User: How does this starting nanobody sit on its target, a peroxiredoxin family protein from Alteromonadaceae?

Target: MFNFKHAIVTTLMIFITACSSSGINKEQLLSASYSDVEAVNLKVGQQAPNFSLNNSANEKVSLTQILDKKHAMLVFYRGEWCPYCISNLESFESVLPELAKHNVQLVGISPDAVSTNKNTQRSFGQDYLFLSDSDLTVSQLFGIKRDEKIPHPAVFLIKQDGSIAWYHASKNIKVRPSGEQMLEVIKAKL

Starting nanobody: DVQLVESGGGLVQAGGSLGLSCAASGTISRIVRVGWYRQAPGKQREMVATSNLRGIATYADSAKGRFTISRDNAKNTVYLQMNSLKPEDTAVYYCNYVLFNEDGPPENYWGQGTQVTVSS

The two are predicted to dock like this:
Amino acid sequence: MFNFKHAIVTTLMIFITACSSSGINKEQLLSASYSDVEAVNLKVGQQAPNFSLNNSANEKVSLTQILDKKHAMLVFYRGEWCPYCISNLESFESVLPELAKHNVQLVGISPDAVSTNKNTQRSFGQDYLFLSDSDLTVSQLFGIKRDEKIPHPAVFLIKQDGSIAWYHASKNIKVRPSGEQMLEVIKAKL
Amino acid sequence: DVQLVESGGGLVQAGGSLGLSCAASGTISRIVRVGWYRQAPGKQREMVATSNLRGIATYADSAKGRFTISRDNAKNTVYLQMNSLKPEDTAVYYCNYVLFNEDGPPENYWGQGTQVTVSS
Repeated sequence: MFNFKHAIVTTLMIFITACSSSGINKEQLLSASYSDVEAVNLKVGQQAPNFSLNNSANEKVSLTQILDKKHAMLVFYRGEWCPYCISNLESFESVLPELAKHNVQLVGISPDAVSTNKNTQRSFGQDYLFLSDSDLTVSQLFGIKRDEKIPHPAVFLIKQDGSIAWYHASKNIKVRPSGEQMLEVIKAKL
Repeated sequence: DVQLVESGGGLVQAGGSLGLSCAASGTISRIVRVGWYRQAPGKQREMVATSNLRGIATYADSAKGRFTISRDNAKNTVYLQMNSLKPEDTAVYYCNYVLFNEDGPPENYWGQGTQVTVSS
């Protein structure tokens, strides 16, 4: 739809639509990584901690294995029982073709058991990768473990070379980058 | 407080059908999973059917194709339609509601159970 005549309208519409959807404004989204979680000590450009977790088929998958093929977008969430988490994961469904074009693997990480993730995987389809961090060890490595049961919501964008390109971590369970917002980040930071 | 009341249990002949219901009352926060579990004498409680936040139903192998979980969120009621019943289905059936907890893990609530007896 966006030829020359529609590009002018698209520019104005983009400004209007970008301001509302997730509690994250566009200037903050693109200008710098964000965390109000004090234990996050990871910095843009730093090598991400490696880890190995079981997928929904109870097979171990490491960050290194993912990065051999694709950049990784790690989405830490509280569990399939959390409506804010599920709504956020659903927001990525419409941008999956664009994630593939940018060679990005969407990786959902939560304390949910492998058996729970089997259902989550079936619900969201094969373009998602769900990993079980049942003891919150990986959440702790990334500085976003809230307590013994759940993590803070967080997203880490990691390049294939292992370096952190961008992150967002929040104590507020309702503040999460949407799929459309993460596509903007991917275009700008990868 | 949340109270769960199961109904619909009873005695039925093998091959017959039975519908269970479980109504939740009291102050109900957001329901994020519902389920039916059963416990036969001398056995551990086992999952029969669940329905998650996205409405995805999961069934034990022993229930697939014969049992259907459904729910009416407006009435805070969950149902289990059981068809082609077998003597092995004889058990106390419990409903389970899992409620959203903003500040921590979700909270589990259980009914007191309803007896289903399938005679041969």

Reply: Its three CDR loops surround the target's hydrophobic Trp81, Pro83 and Ile86. CDR2 also meets the target helix bearing Asn119 and Ser123, while the CDR3 backbone hydrogen-bonds to target Arg78 and Arg146. The structures and the effect of every mutation are inferred by computation, not measured. Numbering is sequential along each chain, not an antibody scheme.

User: What happens with serine in place of the binder's Arg33 and Arg54, and aspartate in place of Asn52 and Leu53?

Reply: This mutant is predicted to bind far more weakly, with no reliable placement. The arginines form salt bridges with target Glu80, Glu90 and Glu93, so removing them while adding acids probably turns attraction into repulsion.

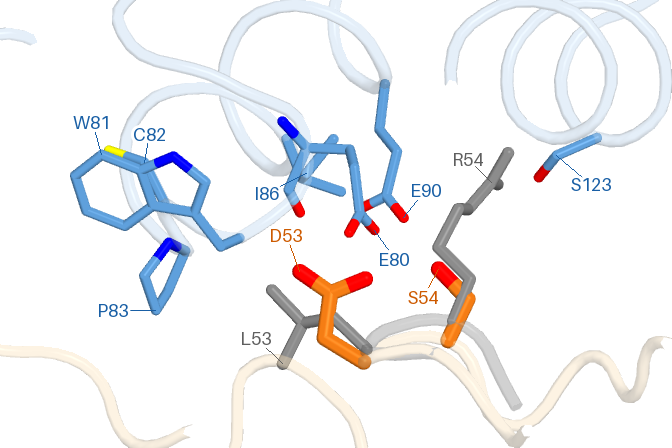
Ser54 and Asp53 laid onto the earlier pose near target Ile86 and Glu90, with old side chains gray, new ones orange and target residues blue. In every panel, a dashed line is a polar contact in that particular model; only those that persist from model to model count as bonds in the text.

User: And valine in place of Leu53, with glycine in place of Asn101?

Reply: The pair is expected to reduce affinity sharply, leaving the pose uncertain. Leu53 rests against target Pro83 and Ile86, which shorter valine may not reach. Glycine could also loosen the backbone that bonds to target Arg78.

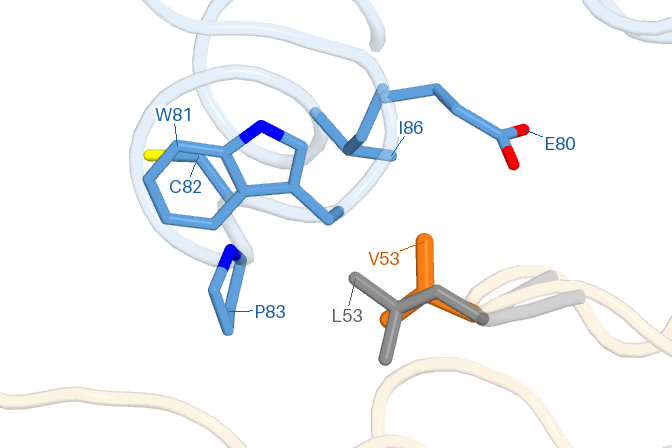
Valine in place of Leu53, near target Pro83 and Ile86.

User: What about leucine in place of Arg30 and phenylalanine in place of Leu53?

Reply: That is computed to be highly unfavorable. Both original residues touch target Pro83, where an aromatic ring may be too bulky, though there is no dependable pose to confirm it.

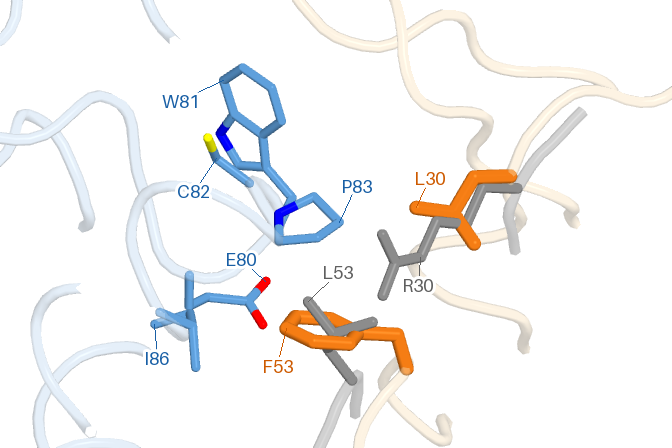
Phe53 and Leu30 near target Trp81, Pro83 and Ile86.

User: Suppose valine replaces Arg30, threonine Leu53, tyrosine Ile56 and leucine Gly104?

Reply: These are predicted to be very damaging, and the binder finds no clear position. They alter residues lying against target Pro83, Ile86 and Ser123 and add bulk to CDR3, so the blame cannot be assigned.

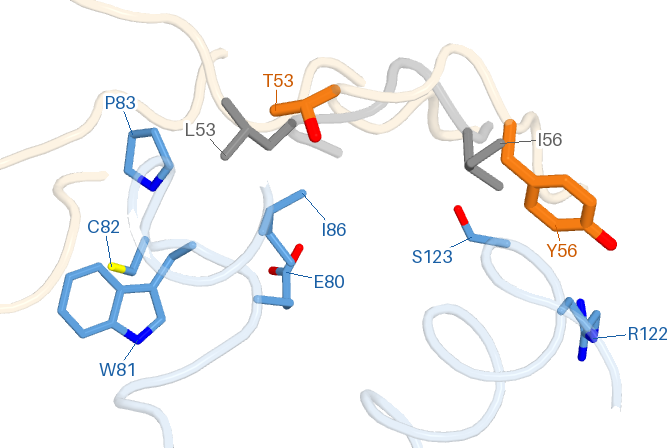
Thr53 and Tyr56 with target Pro83, Ile86 and Ser123.

User: How does valine in place of Ile56 fare with glycine in place of Asn101?

Reply: Both are predicted to be tolerated, without gain. Valine still meets target Ser123, while position 101 loses its backbone bond to target Arg78. Tolerance of glycine here suggests that Val53 drove the earlier loss.

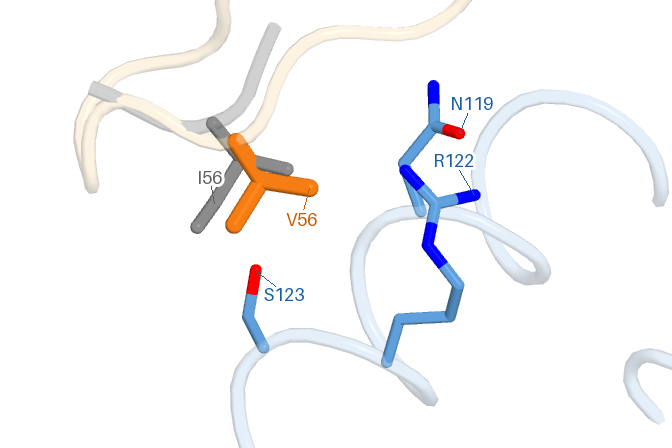
Valine in place of Ile56, beside target Arg122 and Ser123.

User: And tyrosine in place of Asp103, with isoleucine in place of Pro106?

Reply: The mutant is predicted to bind more weakly, in no trustworthy pose. Asp103's backbone bonds to target Arg146 and Pro106 leans on target Trp81, so the replacements may reshape the loop.

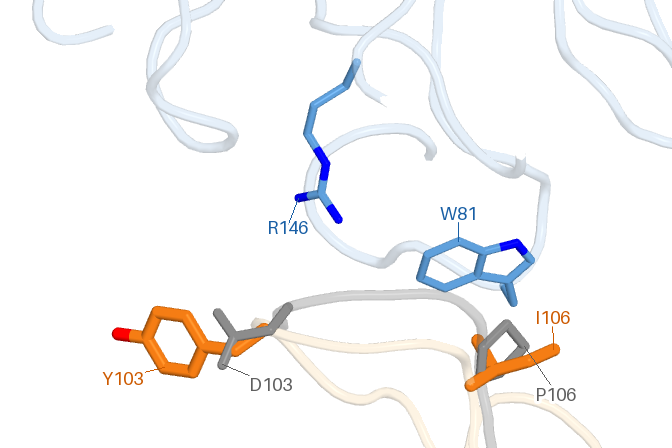
Tyr103 and Ile106 laid onto the earlier pose, near target Arg146 and Trp81.

User: What of methionine in place of Asn52 and leucine in place of Phe100?

Reply: Predicted affinity is about unchanged. Methionine gains packing against target Glu80 and Asn119, while leucine keeps target Trp81 and Pro83 but loses Tyr84. Gains and losses may cancel.

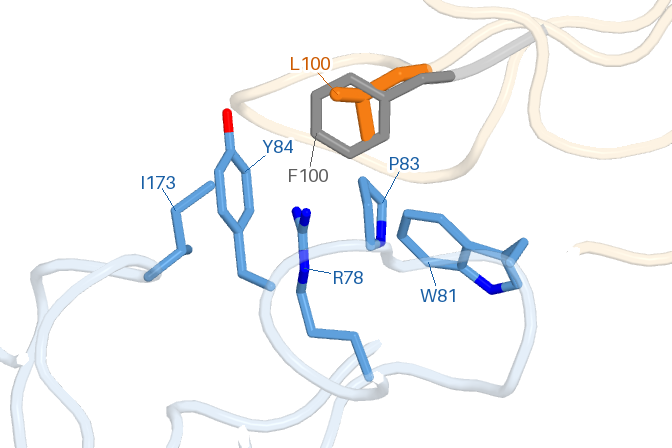
Leucine in place of Phe100, by target Trp81, Pro83 and Tyr84.

User: Alanine in place of Pro105 and arginine in place of Pro106?

Reply: This is computed to be neutral, so the starting design remains the running best. Arg106 still lies against target Trp81, but the binder shifts, position 105 leaves target Lys149, and Glu102 releases target Arg78 and Lys174. The contacts do not explain why this costs so little.

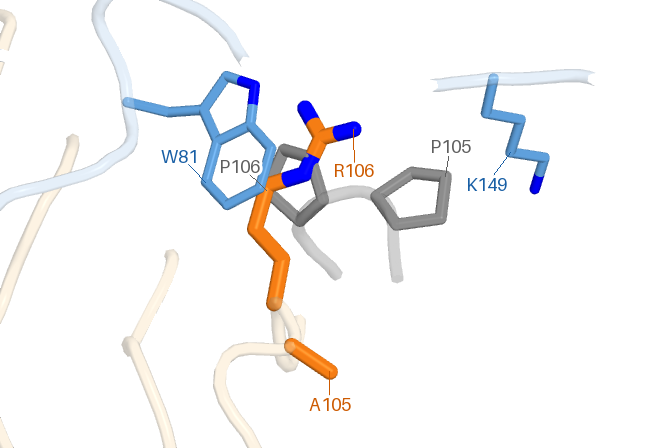
Ala105 and Arg106 with target Lys149 and Trp81.

User: What does valine in place of Ile56 do with aspartate in place of Thr58?

Reply: The modelled interface improves, and this becomes the running best. Asp58 keeps the hydrogen bond to target Asn119 and now also nestles against it, Val56 retains target Ser123, and binder Asn52 gains a bond to target Glu80. An acid plausibly suits this helix, which carries Lys118 and Arg122, although aspartate is not tested alone.

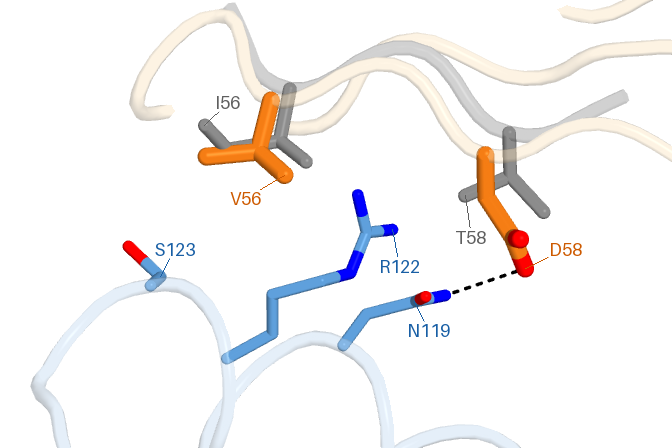
Asp58 and Val56 beside target Asn119, Arg122 and Ser123.

User: And tryptophan in place of Phe100, with asparagine in place of Pro105?

Reply: They are expected to reduce affinity. Tryptophan additionally reaches target Cys82 and Ile173, but position 105 loses its packing against target Lys149 and Ile150, and binder residues 101 to 103 lose their backbone bonds. The extra surface apparently cannot repay that.

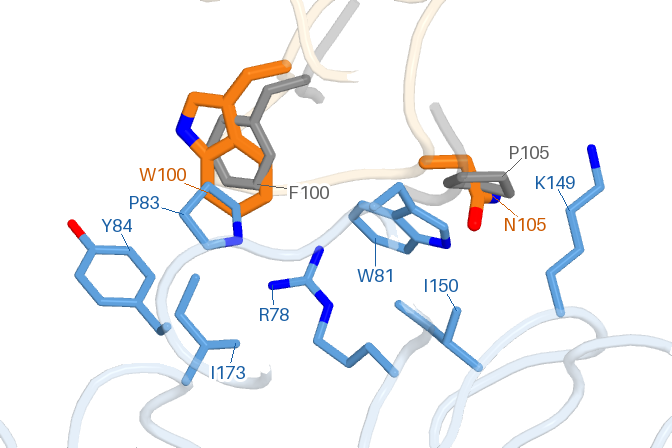
Trp100 and Asn105 among target Trp81, Tyr84, Lys149 and Ile150.

User: How about lysine in place of Gly104 and methionine in place of Pro106?

Reply: The modelled interface deteriorates. Methionine maintains contact with target Trp81, but binder positions 101 and 104 lose their backbone bonds to target Arg78. Glycine may permit a turn that lysine resists.

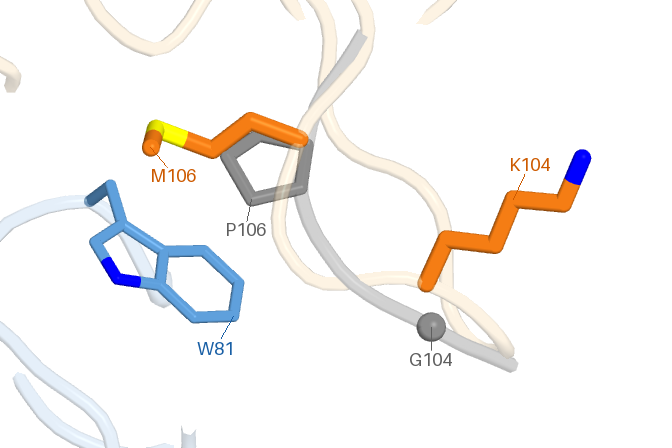
Lys104 and Met106 near target Trp81, with the old binder laid onto the new pose.

User: What follows from glutamine in place of Arg30 and lysine in place of Arg54?

Reply: The mutant is predicted to bind more tightly, and both mutations carry forward. Gln30 still touches target Pro83. Lys54 keeps the salt bridge to target Glu90 and lies along Ile86, Ser123 and Phe124, giving up the Glu93 bridge and the hydrogen bonds to Ser123. Binder Asn52 now bonds to that serine and Val56 reaches target Arg122, perhaps seating CDR2 better.

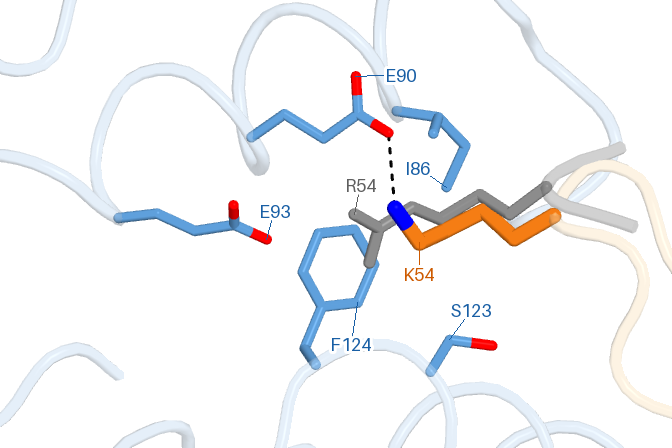
Lysine in place of Arg54, among target Ile86, Glu90, Ser123 and Phe124.

User: Leucine in place of Val56 and aspartate in place of Glu102?

Reply: That pair is computed to be unfavorable. Aspartate keeps the charge but seems too short, losing the salt bridge to target Lys174, the packing against Ile173 and the backbone bond to Arg78. Leucine trades target Ser123 for Asn119, and binder Ala57 loses its backbone bond to target Arg122. Either mutation could be responsible.

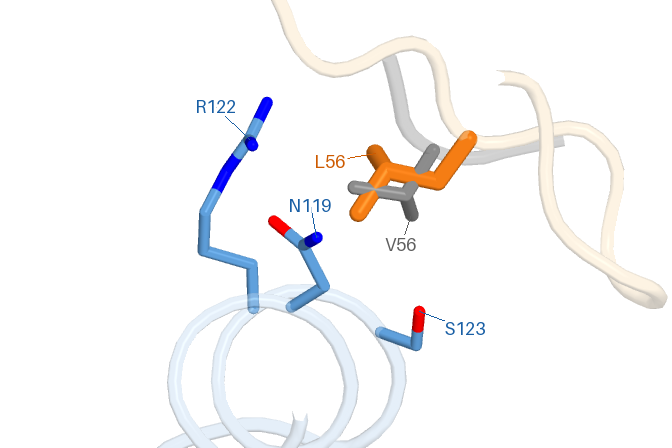
Leucine in place of Val56, by target Asn119, Arg122 and Ser123.

User: Suppose threonine replaces Val32 and Ala57, arginine Lys54, and glutamate Asn101?

Reply: These are predicted to be tolerated, leaving the running best as it is. Arginine recovers its bonds to target Glu93 and Ser123, while binder Asn52 loses that serine and Thr32 loses target Pro83, possibly an even trade. Contacts at positions 57 and 101 are unchanged.

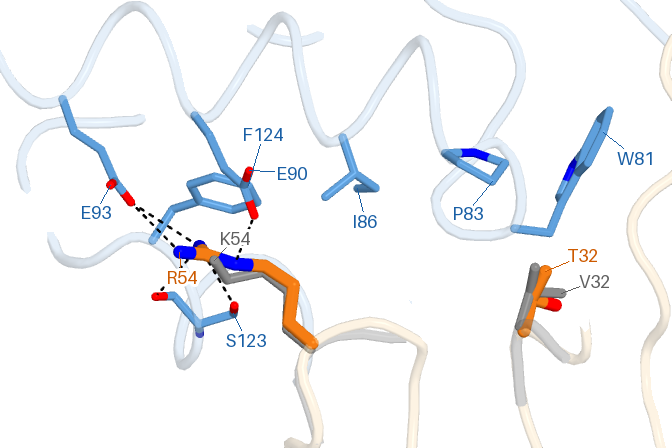
Arg54 and Thr32 with target Trp81, Glu90, Glu93 and Ser123.

User: And threonine in place of Val32, isoleucine in place of Leu53, leucine in place of Ala57 and glycine in place of Pro106?

Reply: Together they are expected to enhance affinity, giving a new running best. Ile53 preserves contact with target Pro83 and Ile86, and Leu57 keeps the backbone bond to target Arg122. Thr32 and Gly106 surrender some packing, but binder Arg33 and Asp58 gain salt bridges to target Glu80 and Lys118. Those may explain the gain, though no single mutation can be credited.

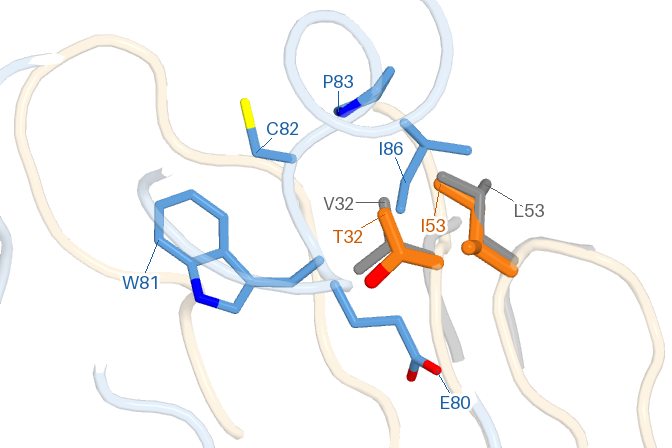
Ile53 and Thr32 near target Trp81, Pro83 and Ile86.

User: What about isoleucine in place of Val56 and leucine in place of Pro105?

Reply: This mutant is predicted to bind much more weakly. Ile56 makes the same contacts as valine, whereas Leu105 leaves target Lys149, and CDR3 loses bonds to target Arg78 and Lys174. Proline's stiffness may matter more now that its neighbor is glycine.

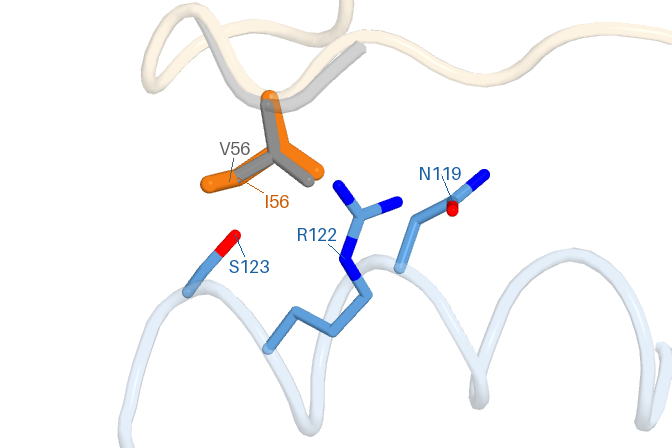
Isoleucine in place of Val56, beside target Arg122 and Ser123.

User: Which design comes out best, and what does this target want?

Reply: The best carries Gln30, Thr32, Ile53, Lys54, Val56, Leu57, Asp58 and Gly106. It is confidently placed and predicted to bind far more tightly than the start.

Final nanobody: DVQLVESGGGLVQAGGSLGLSCAASGTISQITRVGWYRQAPGKQREMVATSNIKGVLDYADSAKGRFTISRDNAKNTVYLQMNSLKPEDTAVYYCNYVLFNEDGPGENYWGQGTQVTVSS

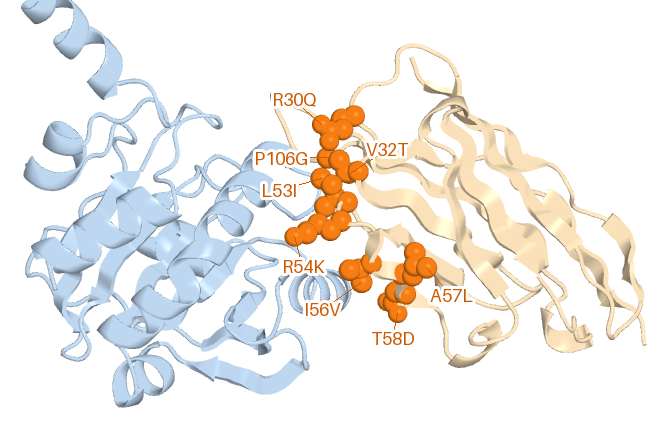
The final complex, with the target pale blue, the binder pale orange and side chains that differ from the start as orange spheres.

The predictions favor covering the target's Trp81, Pro83 and Ile86 with leucine or isoleucine at binder position 53 and phenylalanine or leucine at 100. Around that core they favor complementary charges: Arg33 facing target Glu80, lysine or arginine at 54 facing Glu90 and Glu93, Asp58 facing Lys118, and Glu102 facing Lys174. CDR3 does best with its backbone held against target Arg78 and Arg146, probably helped by Gly104 and Pro105.

Judging from mutations made in combination, the predictions argue against small, polar or aromatic residues at 53, acids facing the target's glutamates, a shorter acid at 102, and added bulk that disturbs the CDR3 backbone.